Researcher: The target is a helix-turn-helix domain-containing protein from Streptomyces.

Target sequence: MASAVTALRAGLPDRYLTPDDIAELFGVPLETVYHWRKQRTGPPGFRVGRHVRYDPAAVRAWVAQQSEFDAAA

Starting minibinder: SEEEIIEEIAEAVIEAFEAGKSDEEIAEVFVREVKRLARGIRGRDDLEWFSYRVIRELNKQGYPEVDIALLEHLDEVLDALQ

The two are predicted to dock like this:
């Protein structure tokens, strides 16, 4: 049975990803994720105060766009 | 060693962050400490990747919040280090 808090959060992910999570997900050094941030490339992220977070759905969509050609092959 | 230098720079940045300094002031502390401790690093690209290593050390020590302060000001930091 969903609580009132759970119902209010139904449109949000369980948690947002961090730069560490992105580095682990893509198998790259964390420095590379920082470089992507500086260059404004790589998976899309956003600020929350002084933190960077990544919406898993947005990252998944970005990955799908990057690999769509290879998957169709 | 280079790792000891990175740790010392990170400690100074953490002190500024914990003292409640602004993002601009934290970036100034970073520039000051890199000039003092890492004078052998030359060239903008080498300084840029060195800066990422310090940011990674800050994350390792439990201060990932500082990445915005340094990354968003990094071009200004690198300009100041030239």
């Amino acid at each position: 049975m969903a609580s009132a808090v759970t119902a209010l959060r139904a449109g949000l992910p369980d948690r947002y990803l961090t730069p560490d999570d992105i580095a682990e997900l893509f198998g790259v050094p964390l420095e590379t994720v920082y470089h992507w941030r500086k260059q404004r490339t790589g998976p899309p992220g956003f600020r929350v105060g002084r933190h960077v977070r990544y919406d898993p759905a947005a990252v998944r969509a970005w990955v799908a766009q990057q690999s769509e050609f290879d998957a169709a092959a | 060693s280079e790792e000891e230098i990175i740790e010392e720079i990170a400690e100074a940045v953490i002190e500024a962050f914990e003292a409640g300094k602004s993002d601009e002031e934290i970036a100034e502390v970073f520039v000051r400490e890199v000039k003092r401790l890492a004078r052998g690093i030359r060239g903008r690209d080498d300084l840029e990747w060195f800066s990422y290593r310090v940011i990674r050390e800050l994350n390792k020590q439990g201060y990932p919040e500082v990445d915005i302060a340094l990354l968003e000001h990094l071009d200004e930091v690198l300009d100041a280090l030239q």

Modeller: All structures and binding effects discussed here are computed rather than measured.

Researcher: The first trial is D75P. In the binder's fourth helix, Asp75 forms a salt bridge with target Lys38. What does proline do there?

Modeller: It is predicted to impair binding severely, so the starting design remains the incumbent. The variant has no reliable placement on the target. Proline cannot pair with lysine and lacks the backbone NH that a helix relies on, so both charge and shape may suffer.

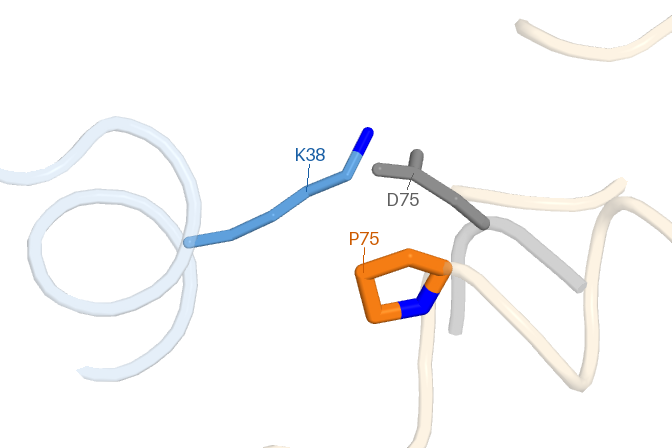
D75P beside target Lys38, with the old side chain in gray, the new one in orange and the target in blue. Dashes in these pictures mark polar contacts in a single prediction; some don't hold up in repeat predictions, and the text doesn't count them.

Researcher: Binder Asp23, in helix 2, makes a salt bridge with target Arg50. How does D23E compare?

Modeller: It ranks worse and is dropped. Its contacts are uncertain, but glutamate keeps the charge while adding a methylene, which suggests that the reach of the acid matters here.

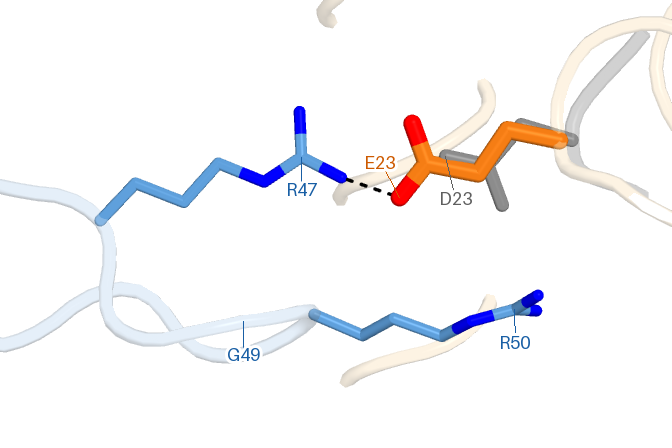
D23E with target Arg47, Gly49 and Arg50.

Researcher: D67R reverses a charge in helix 4, where binder Asp67 only grazes target Tyr34. What happens?

Modeller: The variant ranks far worse than the incumbent, and no dependable complex emerges. A long, positive side chain may crowd this part of the interface or be repelled by target Arg50 nearby.

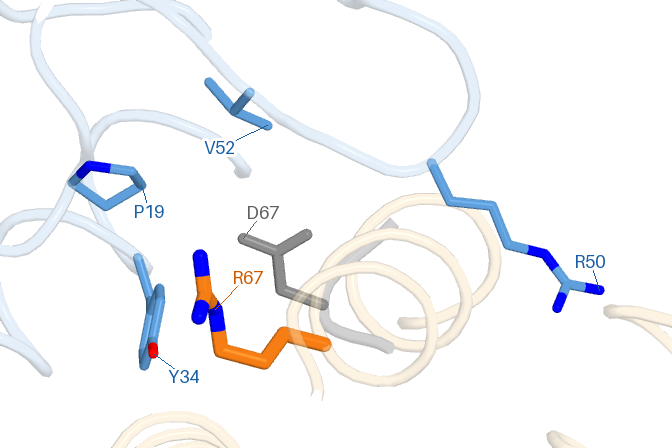
D67R laid onto the earlier design's pose, with target Pro19, Tyr34, Arg50 and Val52.

Researcher: One turn along, binder Leu71 rests against target Tyr34. What about L71F?

Modeller: That mutation is predicted to impair binding greatly. The phenylalanine cannot be placed with confidence. Both residues are hydrophobic, so the likely difficulty is fitting a larger, rigid ring into the space that leucine occupies.

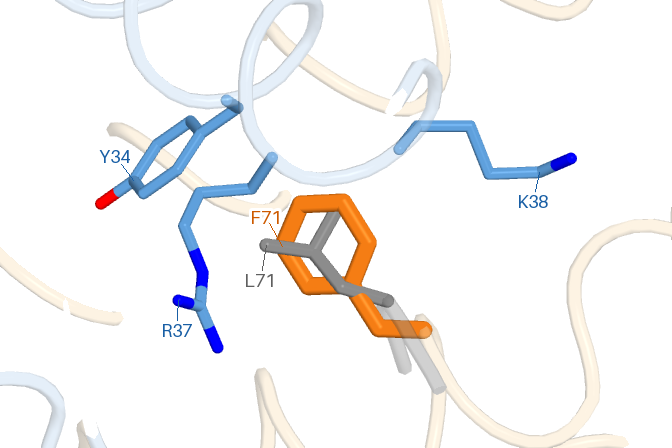
L71F with target Tyr34, Arg37 and Lys38.

Researcher: Binder Glu72, also in helix 4, lies against target Arg47 and forms a salt bridge with it. How does E72D fare?

Modeller: It ranks better and becomes the incumbent. Asp72 forms salt bridges with target Arg37 as well as Arg47, and elsewhere binder Tyr52 gains contact with target Lys38. The shorter side chain probably holds its charge where either arginine can reach it.

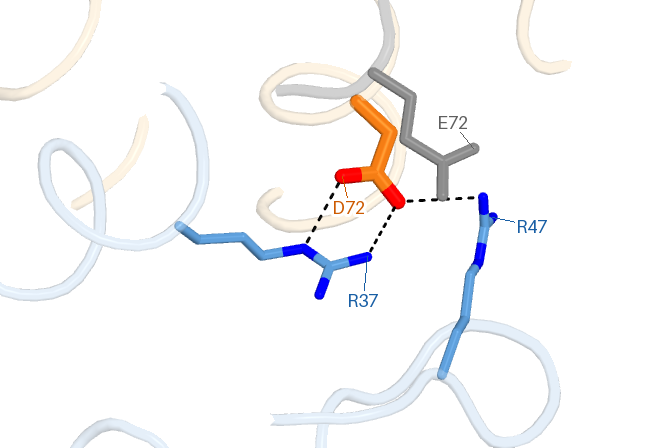
E72D with target Arg37 and Arg47.

Researcher: With Asp72 carried forward, the next trial is S51I. Binder Ser51 sits in helix 3 and has no persistent contact with the target.

Modeller: This ranks much worse, and the binding arrangement becomes uncertain. Target contacts do not explain the result. One possibility is that a bulky, beta-branched residue disturbs how the binder's own helices fit together.

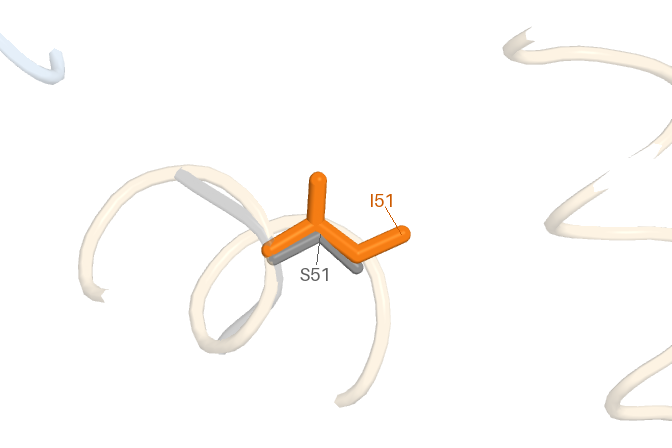
S51I laid onto the earlier design's pose, with no target residue close enough to be drawn.

Researcher: In the same helix, binder Arg56 touches target Leu30 and Glu31, making a salt bridge with the latter. What is the prediction for R56L?

Modeller: Binding is predicted to be strongly impaired. With no trustworthy pose, I cannot single out the missing salt bridge as the cause. A branched hydrocarbon may simply be a poor neighbour for the charged target Glu31.

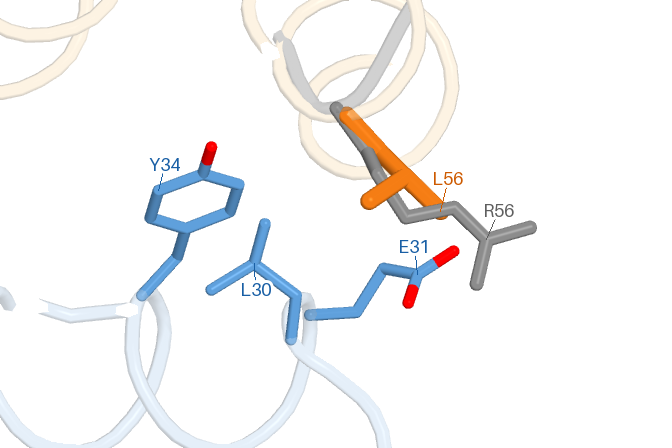
R56L laid onto the earlier design's pose, with target Leu30, Glu31 and Tyr34.

Researcher: Binder Asn59, further along helix 3, also sits against target Leu30. How does N59I rank?

Modeller: Far worse than the incumbent, and its position on the target is unresolved. A neighbouring leucine does not by itself make a hydrophobic pocket. Target Asp20 is close too, so the site may prefer a polar amide.

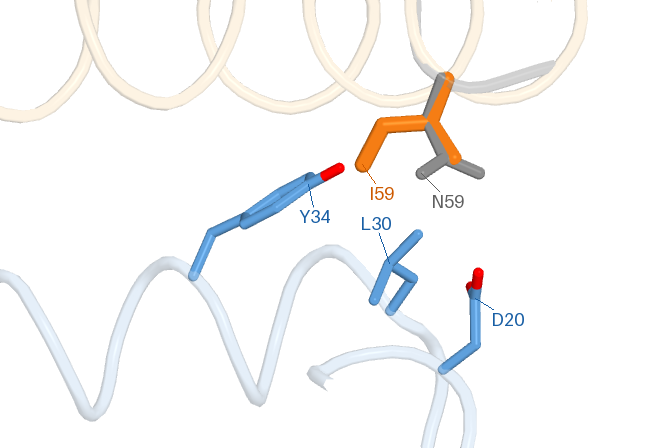
N59I laid onto the earlier design's pose, with target Asp20, Leu30 and Tyr34.

Researcher: Binder Glu48, in helix 3, hydrogen-bonds to target His35 and lies along target Lys38 in a salt bridge. What follows from E48R?

Modeller: It is predicted to impair binding by a wide margin. No new contacts can be assigned reliably, but arginine would bring a positive charge and extra bulk next to the target's lysine, making repulsion or crowding plausible.

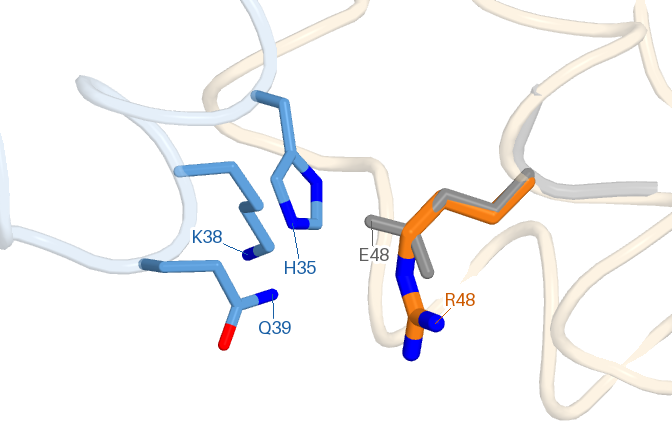
E48R with target His35, Lys38 and Gln39.

Researcher: A69D puts an acid in helix 4, where binder Ala69 just brushes target Arg47. What is the outcome?

Modeller: It ranks far worse, without a well-defined complex. That faint contact offers no explanation. Aspartate has a much lower helix propensity than alanine, and it may also repel the binder's own Glu65 and Asp72 on adjacent turns.

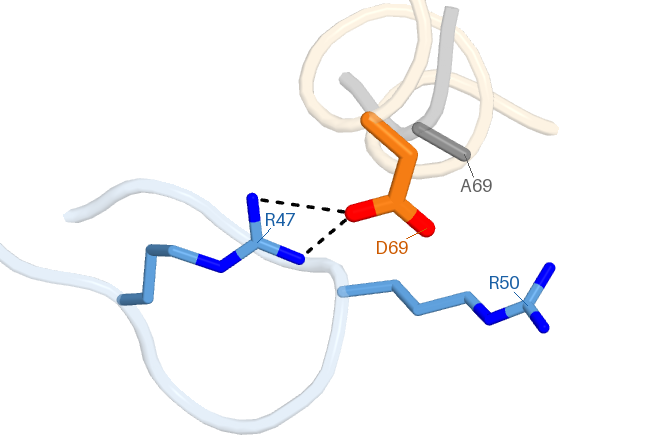
A69D with target Arg47 and Arg50.

Researcher: In the incumbent, binder Leu71 contacts both Tyr34 and Arg37 of the target. What does L71N do?

Modeller: Predicted binding is badly impaired, and the variant finds no convincing pose. Asparagine is close to leucine in size but polar, so it probably cannot replace the hydrophobic surface that meets the tyrosine ring.

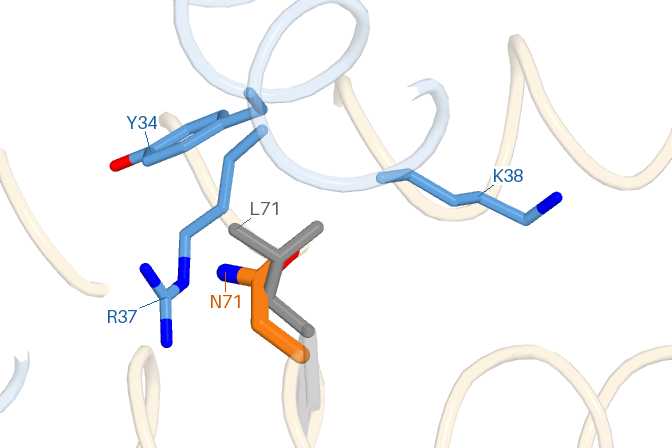
L71N laid onto the earlier design's pose, with target Tyr34, Arg37 and Lys38.

Researcher: Binder Ile55 meets target Tyr34 from helix 3. How about I55M?

Modeller: This is predicted to improve binding, and it joins E72D in the incumbent. Met55 keeps the packing against target Tyr34 and adds a backbone hydrogen bond with it, while binder Asp67 now presses on that ring too. In exchange, target Lys38 loses its salt bridge to binder Glu48 and its contact with binder Tyr52. Flexible, unbranched methionine may let the target's tyrosine settle more snugly, outweighing those losses.

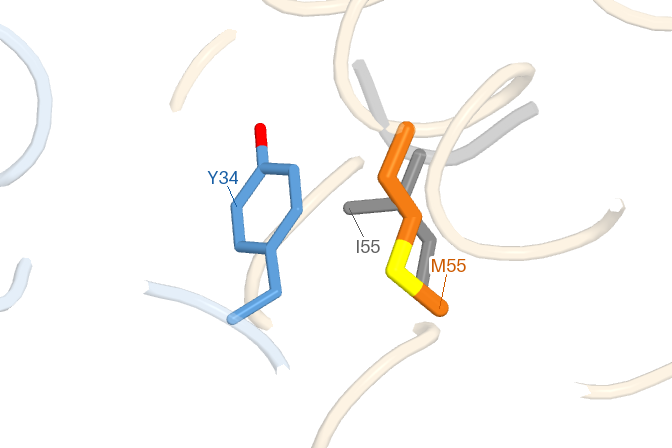
I55M with target Tyr34.

Researcher: A69D comes up again on this new incumbent, where binder Ala69 lightly touches target Arg50. How does it do in this setting?

Modeller: Once more it ranks much worse, with an uncertain placement. The repeat suggests that the trouble lies with aspartate at this spot in the helix, whether binder position 55 holds isoleucine or methionine.

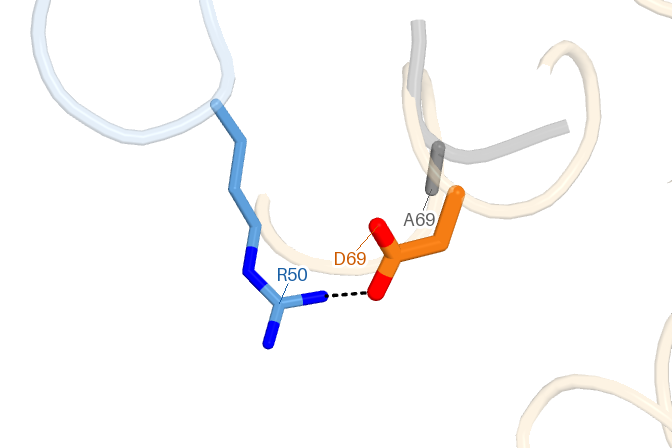
A69D with target Arg50.

Researcher: Binder Asp67 now lies against target Tyr34 and hydrogen-bonds to it. What is the effect of D67A?

Modeller: The variant ranks better and takes over as the incumbent. Ala67 makes only glancing contact with the tyrosine, so the contacts alone do not account for the gain. Stripping water from a partly buried aspartate may cost more than its hydrogen bond returns, and alanine suits a helix. Together with D67R, this points toward a small, uncharged residue.

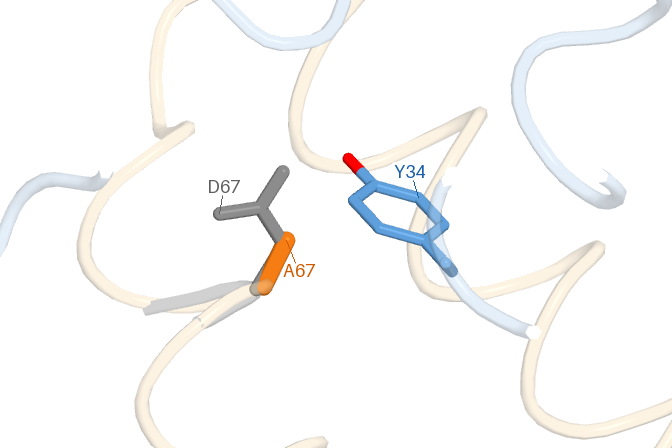
D67A with target Tyr34.

Researcher: With Ala67 in place, binder Leu71 still sits against target Tyr34 and Arg37. What about L71W?

Modeller: Tryptophan is predicted to impair binding heavily, leaving no credible bound arrangement. As with phenylalanine, an aromatic side chain is probably too large for the space.

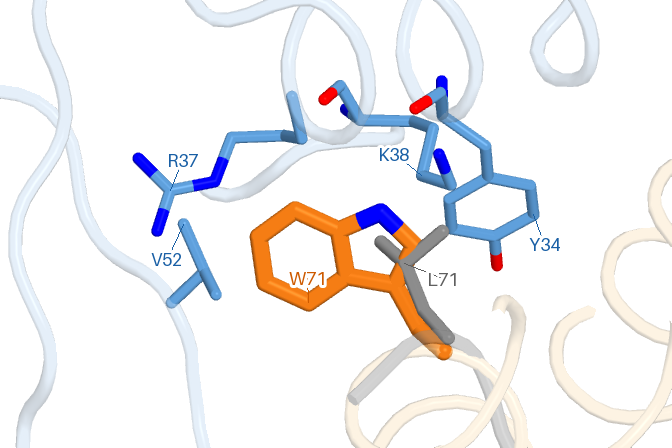
L71W laid onto the earlier design's pose, with target Tyr34, Arg37, Lys38 and Val52.

Researcher: Binder Tyr52, in helix 3, spans target Glu31, Tyr34 and His35 and hydrogen-bonds to that histidine. Where does Y52L land?

Modeller: It ranks far worse, and its contacts cannot be established. Leucine has neither the broad ring nor the hydroxyl, so it likely covers less of the target helix and gives up the hydrogen bond. This trial does not separate those effects.

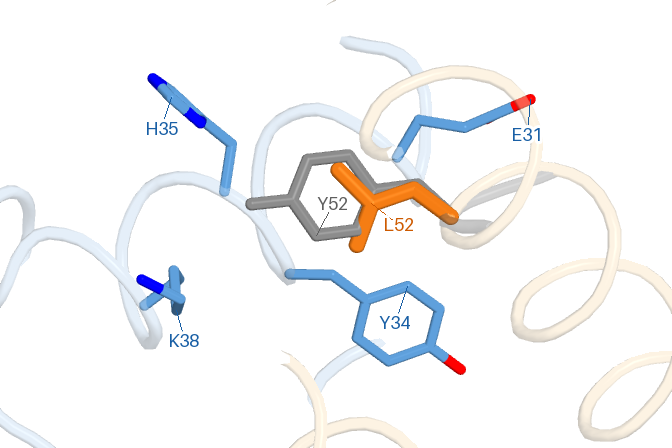
Y52L laid onto the earlier design's pose, with target Glu31, Tyr34, His35 and Lys38.

Researcher: L71S puts a small residue where binder Leu71 meets target Tyr34 and Arg37. What is predicted?

Modeller: It is predicted to impair binding sharply. Ser71 keeps no lasting contact with the target and presumably leaves a gap. Taken with phenylalanine, asparagine and tryptophan, it suggests that the site depends on both the size and the hydrophobicity of leucine.

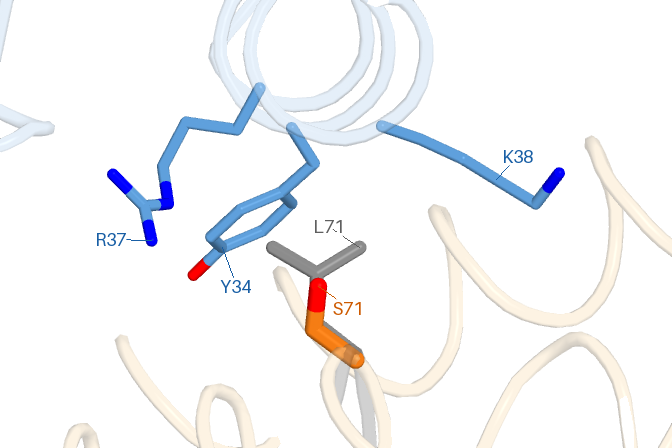
L71S with target Tyr34, Arg37 and Lys38.

Researcher: And A69L, at the binder alanine that skims target Arg50?

Modeller: It ranks about the same, so the incumbent keeps alanine. Leu69 has the same marginal contact with the arginine. There seems to be room here, which makes charge or helix propensity a likelier problem for aspartate than size.

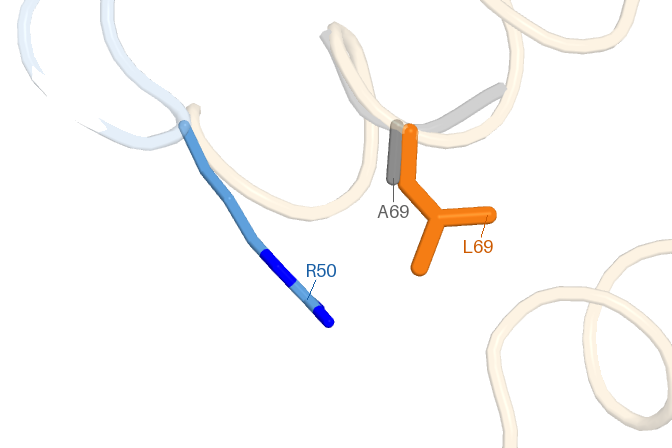
A69L with target Arg50.

Researcher: Binder Arg56 still touches target Leu30 and Glu31, with its salt bridge to the glutamate. How does R56S compare?

Modeller: Predicted binding is essentially unchanged, and arginine stays. Ser56 touches target Glu31 but loses the salt bridge and the Leu30 contact, while binder Leu71 no longer packs against target Tyr34. The contacts do not explain why these losses are tolerated. Given how leucine fares on an earlier incumbent, polarity may matter more than charge at position 56.

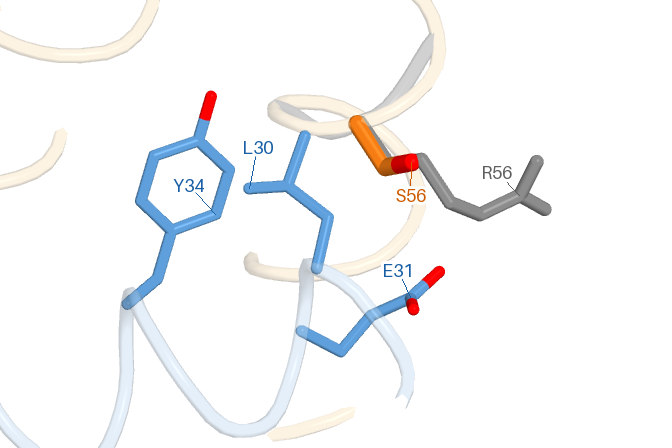
R56S with target Leu30, Glu31 and Tyr34.

Researcher: Which design is best overall?

Modeller: The one carrying E72D, I55M and D67A. It ranks far better than the start, and its interface is predicted with confidence.

Final sequence: SEEEIIEEIAEAVIEAFEAGKSDEEIAEVFVREVKRLARGIRGRDDLEWFSYRVMRELNKQGYPEVAIALLDHLDEVLDALQ

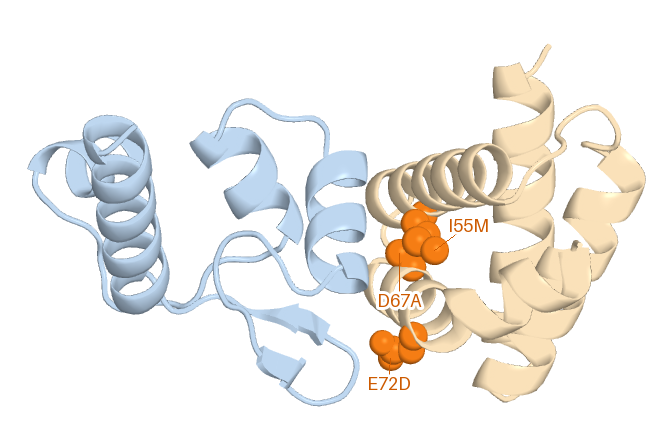
The whole final complex, with the target in pale blue, the binder in pale orange and the side chains that differ from the start as orange spheres.

Researcher: What does this target want from a binder?

Modeller: The predictions favor closely fitted packing around target Tyr34, supplied by a flexible Met55, an aromatic Tyr52 and a medium-sized aliphatic Leu71, with a small, neutral Ala67 alongside. Binder Tyr52 also hydrogen-bonds to target His35, and binder Trp49, which no trial varies, covers target Glu31, Thr32 and His35.

Around that centre they favor acids facing the target's basic residues. In the final design, binder Asp23, Asp72 and Asp75 pair with target Arg50, Arg47 and Lys38 respectively, and aspartate outranks glutamate at 23 and 72. Near target Leu30, polar residues appear to suit binder positions 56 and 59 better than branched hydrophobic ones.

On the binder, the predictions argue against aromatic or polar replacements for Leu71, leucine at 52, arginine at 48 or 67, isoleucine at 51 and proline at 75. They also disfavor aspartate at 69, so a nearby target arginine is not reason enough to add an acid.